# Minibinder variants against 2-amino-4-hydroxy-6-hydroxymethyldihydropteridine diphosphokinase

The target was 2-amino-4-hydroxy-6-hydroxymethyldihydropteridine diphosphokinase from Actinomycetes.

Target sequence: MTDGWTPCVVALGSNLGDREDLAQRALADIRAAEGFVLRAASSVRETLALGADGVDLEAPRYLNQVILLDSAWSPERTLGLLLGIEQAHGRVRGDQRDTKRYANRTLDLDLITYGDLVVQSPSLSLPHPRAHERRFVLEPWNEVDPEAVLPGRGLVATLLGGLAPDAP

Starting minibinder sequence: MTREEHEAYLTPEQRELYREVWREFDEEEAAGVFDDLSDPKAFRLFTKLMGGIWLLARIVREQAQ

Predicted starting complex, target first:
């Protein structure tokens, strides 16, 4: 553990048929994790899935949520714990065989911010490099923290107001 | 709940797997492998072992209800 608690923003997504169960289980795991304190969770929102060319109308819809949590861990260990939770729910990053068989049972936990840290490395990109373009991140984040700042980008409320009307 | 308390809820096969995952985690941590998680190999191993631990911890919580 570090010598203090660092506020983090995490985006949760699930795209399976029992998407609320996956979201609830992920929150339970986060609440149970040593060195995490869950501070707030946004309302859950349904959104359209992203494809390579934008919105994919053929894919199952996502449930999205933003979580404010405090971490006692380094940024890399914080991300590692979140990805461990993803793996416990059947997500296997880098192995496509089992993921294809359960494509509609996917949980995503994305670390959006870790305090004010700005870093690019092979294992860690903070803030999340796409967060400023995603309504499904910015809108629920603005809900739970109207004064939020995305490090290096500005106020979340301003970024949200600047999005194209059809931004995902 | 301690590791030993978790084991009380597991089948013998699950208990052996639980002990194996924790043993590997403890060995790698004691060797300093997880001291620098910016190393992609260390990061992948950390997430894999934590995934296994979380899966078994969830089974215990569900069986304890």
């Amino acid at each position: 553990m570090t010598d203090g608690w660092t506020p983090c923003v995490v985006a949760l997504g699930s795209n399976l048929g029992d998407r609320e169960d996956l979201a609830q289980r992920a929150l339970a795991d986060i609440r149970a994790a040593e060195g995490f304190v869950l501070r707030a969770a946004s309302s859950v929102r349904e959104t359209l899935a992203l494809g390579a060319d934008g919105v994919d109308l053929e894919a199952p819809r996502y449930l999205n949520q933003v979580i404010l949590l405090d971490s006692a861990w380094s940024p890399e260990r914080t991300l590692g714990l979140l990805l461990g939770i993803e793996q416990a729910h059947g997500r296997v990053r880098g192995d496509q065989r089992d993921t294809k068989r359960y494509a509609n049972r996917t949980l995503d936990l994305d670390l959006i911010t870790y305090g004010d840290l700005v870093v690019q490395s092979p294992s860690l990109s903070l803030p999340h490099p796409r967060a400023h373009e995603r309504r499904f991140v910015l809108e629920p984040w603005n809900e739970v923290d109207p004064e939020a700042v995305l490090p290096g980008r500005g106020l979340v409320a301003t970024l949200l107001g600047g999005l194209a009307p059809d931004a995902p | 709940m301690t590791r030993e308390e978790h084991e009380a809820y597991l089948t013998p096969e699950q208990r052996e797997l639980y002990r194996e995952v924790w043993r590997e985690f403890d060995e790698e941590e004691a060797a300093g492998v997880f001291d620098d998680l910016s190393d992609p190999k260390a990061f992948r191993l950390f997430t894999k072992l934590m995934g296994g631990i979380w899966l078994l911890a969830r089974i215990v919580r569900e069986q304890a209800q």

All structures and effects were computed rather than measured, with each outcome drawn from a comparison of predicted interfaces.

## F43N and L55A

The first mutant changed two residues in the binder's third helix: Phe43, which lay against the target's Leu79, Gly80, Leu83 and Ser123, and Leu55, which grazed the target's Ala88. The pair was predicted to impair binding. No reliable bound arrangement emerged. A small polar asparagine probably covers this largely nonpolar patch poorly, although the loss of the leucine may have contributed.

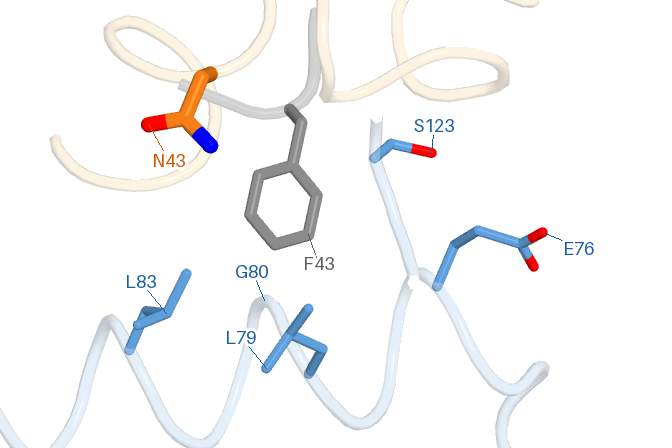
F43N near target Leu79, Gly80, Leu83 and Ser123, with the old side chain in gray, the new one in orange and target residues in blue. Throughout, dashed lines are the polar contacts of just the one model drawn; the text goes by what most predictions agree on, which may be fewer bonds.

## F43M

The binder's Phe43, on that same patch, was next changed to methionine. This edit was predicted to improve binding greatly, and the mutant became the parent sequence. Met43 kept the contacts with target Leu79, Gly80 and Leu83 and traded Ser123 for Glu76. The backbone of binder Ser38 also gained a hydrogen bond to target Ser123. A flexible hydrophobic chain may fit this surface more easily than a rigid ring.

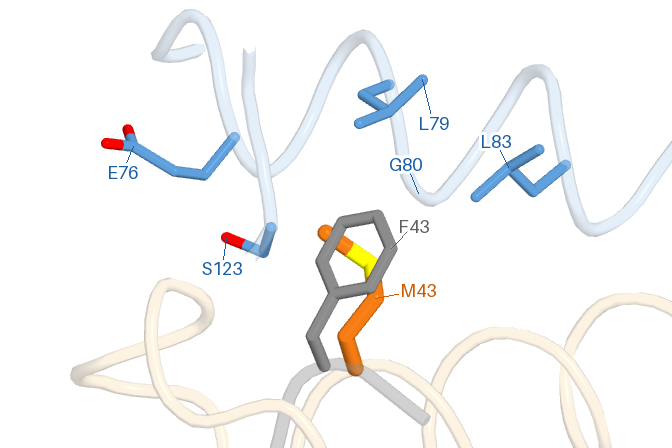
F43M beside target Glu76, Leu79, Gly80, Leu83 and Ser123.

## R58L

Leucine replaced the binder's Arg58, which hydrogen-bonded to target His89 and rested against both that residue and the like-charged Arg25. Binding was predicted to be strongly impaired. Leu58 still touched His89 but could not hydrogen-bond to it, and binder Arg61 lost its packing against target Asp29. A bulky nonpolar group may be poorly suited to this polar end of the site.

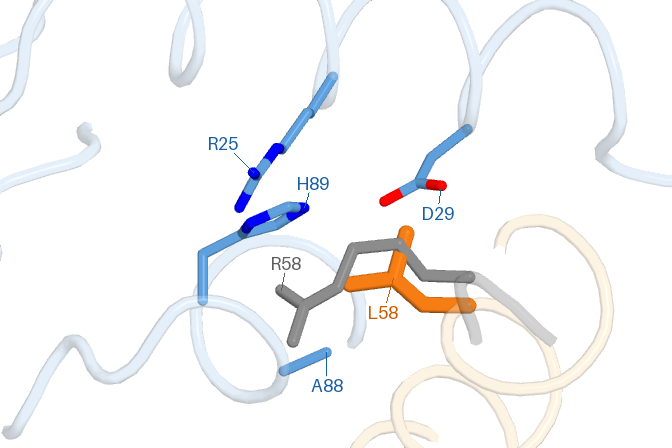
R58L among target Arg25, Asp29, Ala88 and His89.

## G51L

Gly51, midway along the binder's third helix and in faint contact with target Gly84, Gln87 and Ala88, became leucine. The edit was predicted to impair binding severely, and the binder could not be placed with confidence. Glycine probably lets the binder and target helices approach closely, leaving no room for a large side chain.

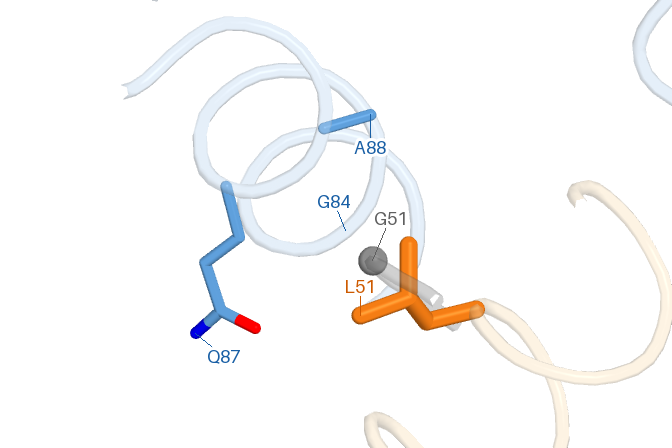
G51L facing target Gly84, Gln87 and Ala88.

## T47V and W54M

The binder's Thr47, which touched target Leu83 and Gln87, became valine, while Trp54, which lay on target Ala33, Gly84 and Ile85, became methionine. Together they were predicted to improve binding substantially, and both entered the parent sequence. Val47 added a contact with target Gly80, and Met54 settled on target Leu81, Gly84 and Ile85, although binder Ser38 lost its hydrogen bond. Valine preserves threonine's shape without the hydroxyl, and methionine is more pliable than tryptophan. Either could suit this hydrophobic stretch, and their contributions were not separated.

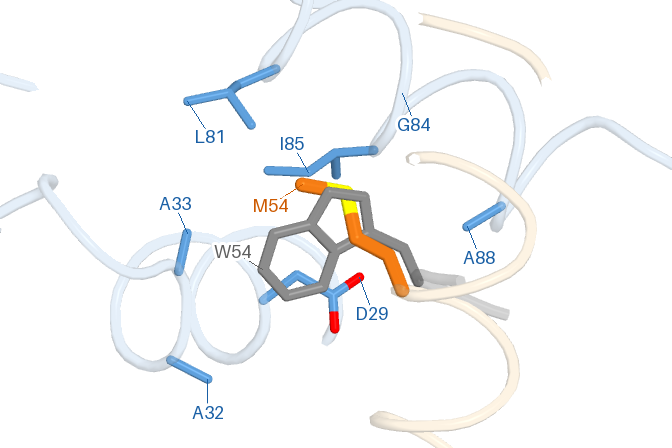
W54M with target residues including Ala33, Leu81, Gly84 and Ile85.

## M50Q and L55P

Glutamine replaced the binder's Met50, which rested on target Leu81, and proline replaced Leu55, which brushed target Ala88. A large impairment of binding was predicted. Both new residues touched the same partners, but the salt bridge between binder Arg61 and target Asp29 disappeared. Proline may have distorted the helix, and glutamine put a polar amide against a leucine, so either edit could have been costly.

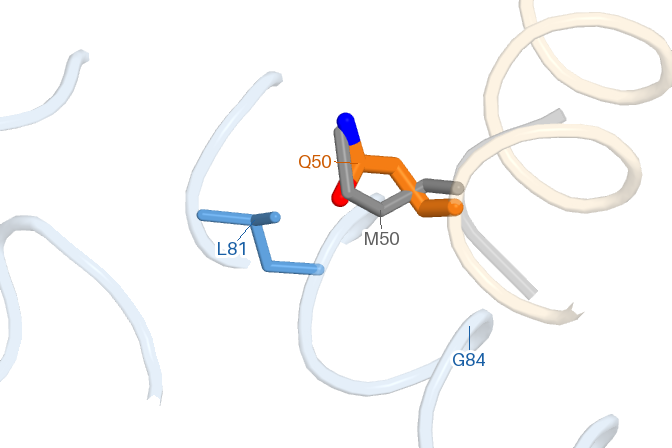
M50Q next to target Leu81 and Gly84.

## E29Q and V60A

Glu29, in the binder's second helix, formed a salt bridge with target Arg77 and was changed to glutamine. Binder Val60, which had no consistent target contact, became alanine. The combination was predicted to improve binding and was carried into the parent sequence. Gln29 only grazed Arg77, and binder Val47 lost its contacts with target Gly80 and Gln87. The contacts did not explain the gain, though they suggested that this salt bridge was dispensable.

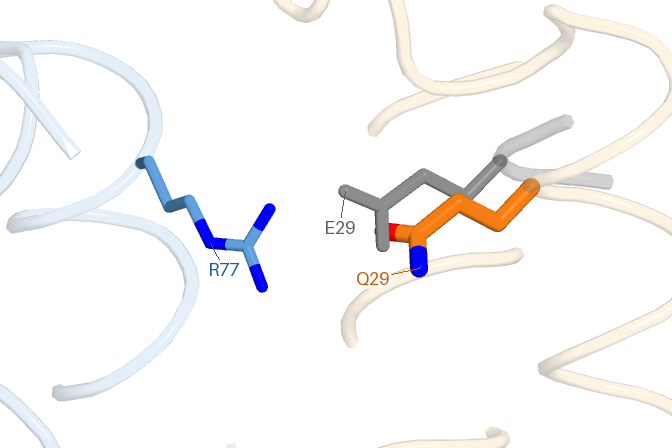
E29Q opposite target Arg77.

## S38Y and R58Y

Tyrosine replaced both Ser38, a binder loop residue lightly touching target Glu76 and Ser123, and binder Arg58. In this parent sequence, Arg58 made a salt bridge with target Asp29 and hydrogen bonds to target His89 and the Ala88 backbone. The edits were predicted to impair binding sharply. The binder sat in a different orientation, with Tyr38 on target Arg25 and Tyr58 on target Ser123. One or both rings may have fitted poorly in the original arrangement.

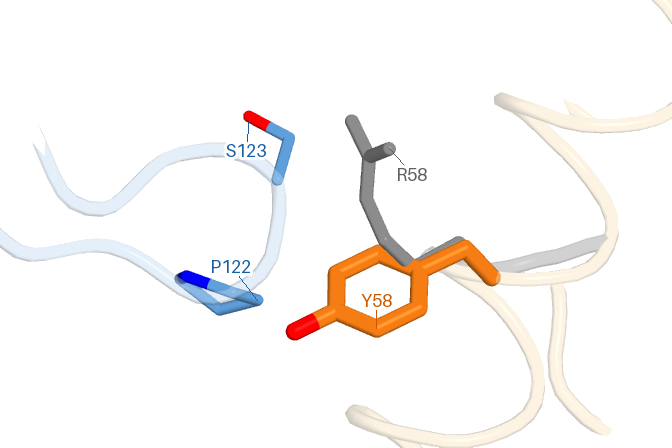
R58Y near target Pro122 and Ser123, with the old binder laid onto the new pose.

## K41R and L55P

The binder's Lys41, which had no lasting target contact, became arginine, and Leu55, now resting on target Ala88, became proline. Predicted binding was greatly impaired. The binder docked differently, and neither new residue held a contact with the target. Proline, which lacks the backbone amide hydrogen that a helix relies on, was a likelier cause than the conservative edit at position 41, but it was not tested alone.

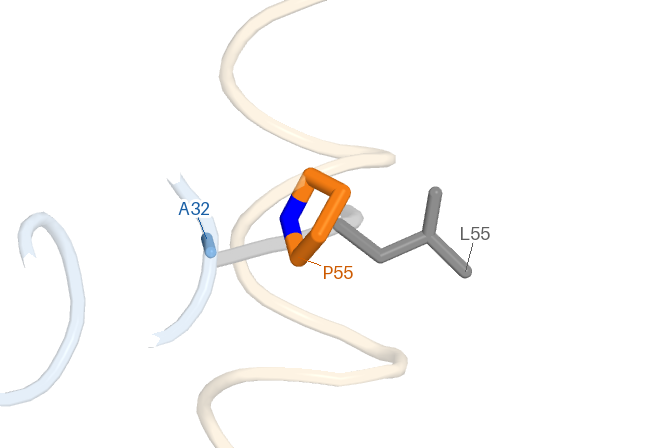
L55P near target Ala32, with the old binder superimposed on the new pose.

## M54S

Serine took the place of binder Met54, which covered target Leu81, Gly84 and Ile85. This single edit was predicted to impair binding heavily. Ser54 hydrogen-bonded to target Asp29 but retained only Ile85 of the former partners, and binder Glu62 lost its salt bridge with target Arg25. The new hydrogen bond apparently could not make up for the lost hydrophobic coverage.

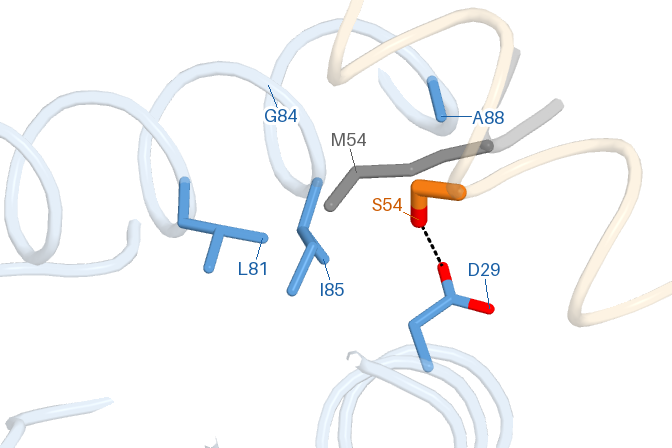
M54S with target Asp29, Leu81, Gly84 and Ile85.

## F46I and M54I

Isoleucine was substituted for binder Phe46, which lay across target Arg77, Gly80 and Leu81, and for binder Met54, on target Leu81, Gly84 and Ile85. The prediction was a severe impairment of binding, with no dependable placement of the binder. Isoleucine branches close to the backbone, so it may have lacked the flat face of the ring, the reach of methionine, or both.

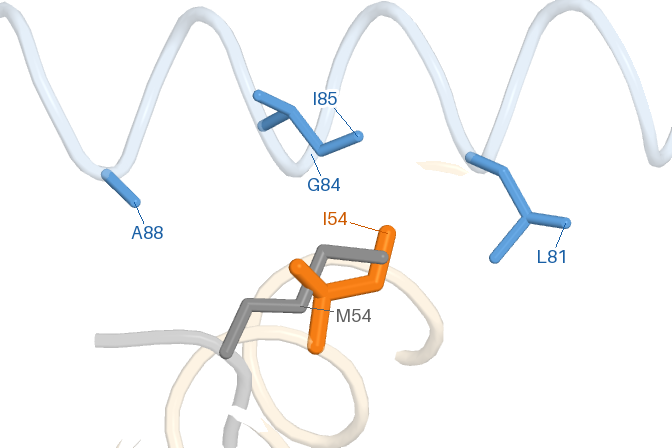
M54I beside target Leu81, Gly84, Ile85 and Ala88.

## M50F

The binder's Met50, in contact with target Leu81, was enlarged to phenylalanine. The change was predicted to impair binding. Phe50 reached target Gly84 as well as Leu81, but binder Met54, one helical turn away, lost both. The ring seemed to gain its surface by displacing a useful neighbor.

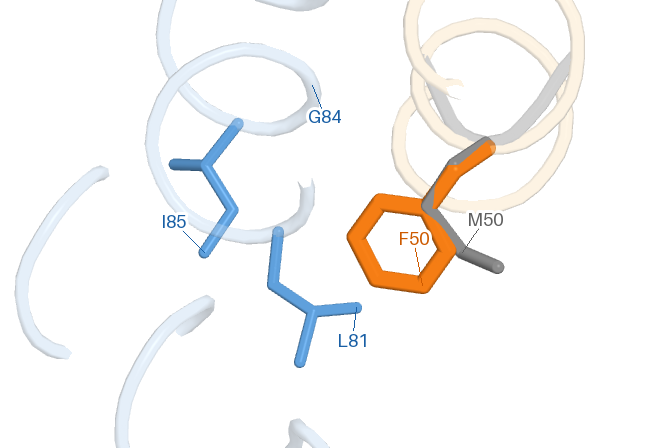
M50F against target Leu81, Gly84 and Ile85.

## R61N

Arg61, near the binder's C-terminus, paired with target Asp29 and leaned on target Ala32. Replacing it with asparagine was predicted to impair binding. Asn61 made no stable contact, and binder Met54 slipped off target Leu81. Asparagine presumably lacked both the length and the positive charge to engage the aspartate.

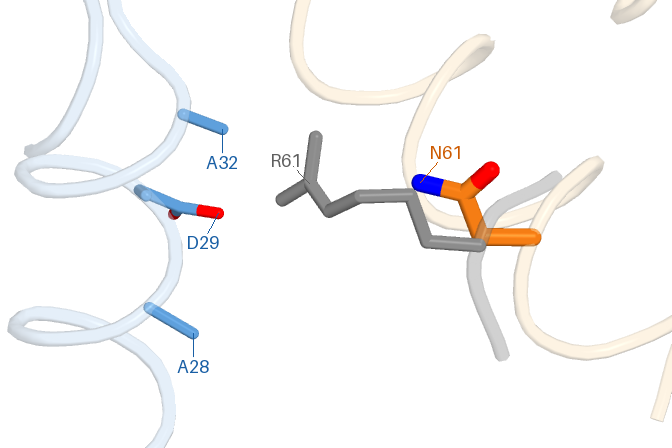
R61N near target Ala28, Asp29 and Ala32.

## M54V and R58K

Binder Met54, on target Leu81, Gly84 and Ile85, became valine, and binder Arg58, bonded to target Asp29, Ala88 and His89, became lysine. These edits were predicted to impair binding strongly. Val54 touched Asp29, Ile85 and Ala88 but missed Leu81 and Gly84. Lys58 lost arginine's polar bonds while staying near target Arg25. Valine's short reach and an uncompensated charge repulsion were both plausible causes.

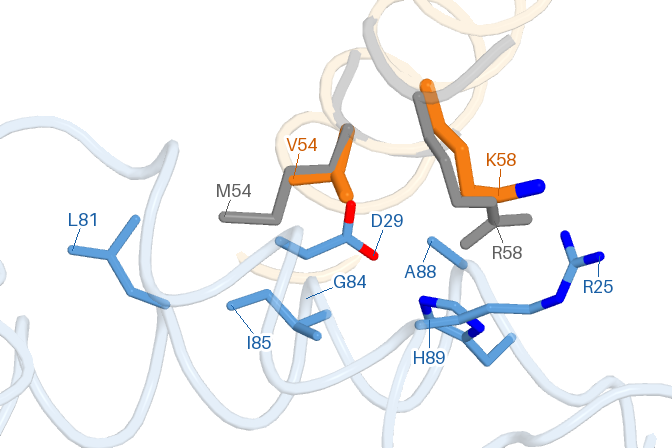
M54V and R58K with target Arg25, Asp29, Leu81, Gly84, Ile85, Ala88 and His89.

## V47L

The binder's Val47, seated against target Leu83, became leucine. Despite adding only one carbon, the edit was predicted to impair binding drastically. No trustworthy complex was obtained. Since threonine and valine had both been accommodated, the space here probably suits only a compact side chain.

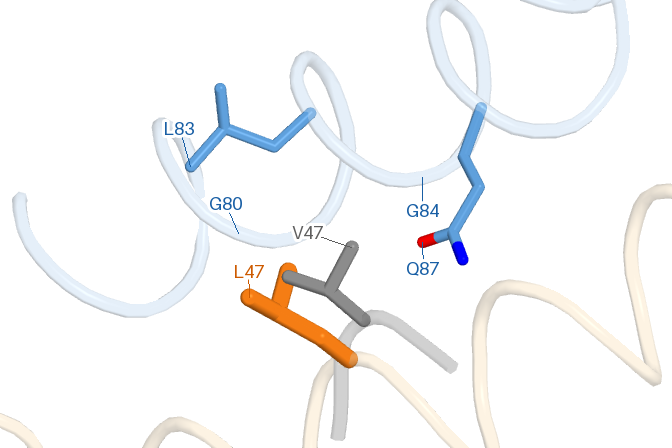
V47L among target Gly80, Leu83, Gly84 and Gln87.

## S38N and R58K

Asparagine replaced binder Ser38, which skimmed target Glu76 and Ser123, and lysine again replaced binder Arg58, the partner of target Asp29, Ala88 and His89. Binding was predicted to be much impaired. The binder shifted, and Asn38 hydrogen-bonded to target Glu76 and Ser121, while Lys58 kept only its proximity to the like-charged target Arg25. That repulsion, or a pull from the new loop contacts, may have unseated the helix.

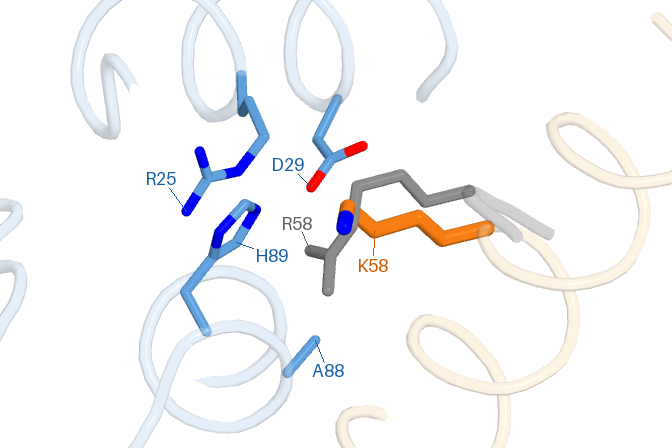
R58K near target Arg25, Asp29, Ala88 and His89.

## F46L and R61H

Binder Phe46, on target Arg77, Gly80 and Leu81, became leucine, and binder Arg61, which engaged target Asp29 and Ala32, became histidine. A major impairment of binding was predicted, and the binder's position was uncertain. Histidine, shorter and mostly neutral, probably could not maintain the salt bridge, and losing the ring at position 46 may have added to the cost.

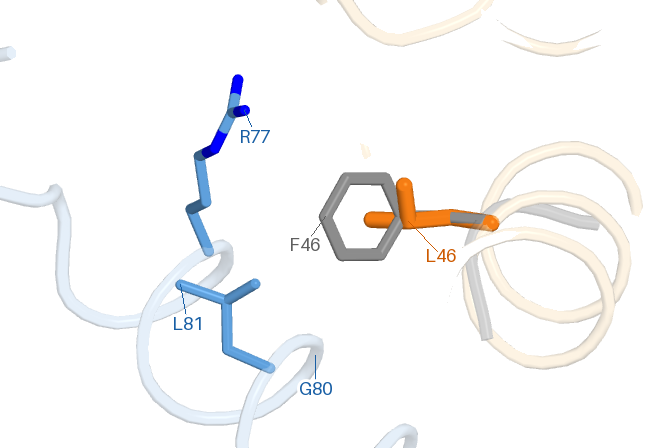
F46L beside target Arg77, Gly80 and Leu81, with the mutant laid onto the earlier design's pose.

## R58A

The binder's Arg58, bonded to target Asp29, Ala88 and His89 but close to target Arg25, was cut back to alanine. Binding was predicted to be essentially unchanged, and the parent sequence was retained. Ala58 scarcely reached Asp29 and His89. Arginine's bonds may roughly offset its repulsion from Arg25, so removing both would cost little. The earlier losses with edits here therefore probably reflected the incoming side chains or accompanying edits more than the absence of arginine.

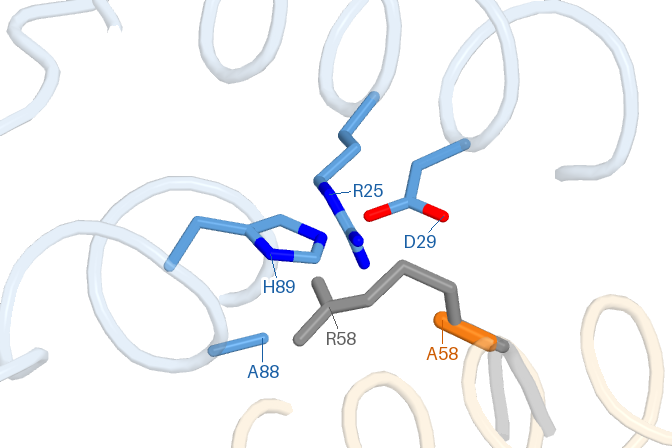
R58A with target Arg25, Asp29, Ala88 and His89.

## L55I and E62R

Binder Leu55, on target Ala88, became isoleucine, and binder Glu62, salt-bridged to target Arg25, became arginine. The pair was predicted to impair binding greatly. Ile55 still touched Ala88, but Arg62 found no steady partner, and binder Arg58 lost its salt bridge with target Asp29. The charge reversal near Arg25 was the likelier cause, though an effect of isoleucine could not be excluded.

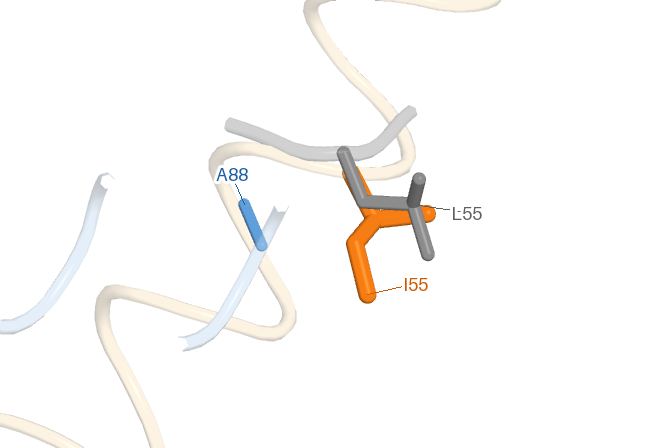
L55I next to target Ala88.

## The final design and what the predictions favor

The best design carried E29Q, F43M, T47V, W54M and V60A. Its interface was modelled with confidence, and its predicted binding was far better than that of the starting sequence.

Final sequence: MTREEHEAYLTPEQRELYREVWREFDEEQAAGVFDDLSDPKAMRLFVKLMGGIMLLARIAREQAQ

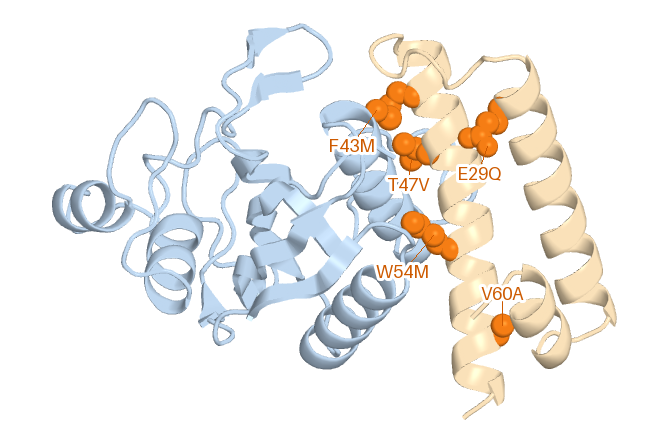
The whole final complex, with the target in pale blue, the binder in pale orange and side chains that differ from the start as orange spheres.

The predictions favor a binder helix with a closely fitted hydrophobic face along the target helix from Glu76 to His89. On the binder, that means flexible methionines at 43, 50 and 54, a compact residue such as valine at 47, and glycine at 51. Binder Phe46 and Leu55 also appear worth keeping, though they were changed only alongside other edits, and the unedited loop residue Leu37 covers target Glu76 and Arg77.

At the polar end, the predictions favor complementary charges, with binder Arg61 facing target Asp29 and probably binder Glu62 facing target Arg25. Binder position 58 accepts arginine or alanine, so an extensively bonded residue need not be an essential one. The predictions argue against extra bulk at binder positions 47, 50 and 51, serine at 54 and leucine at 58. Less directly, the paired edits argue against asparagine at 43, branched residues at 54, proline at 55, lysine or tyrosine at 58, and a positive charge at 62.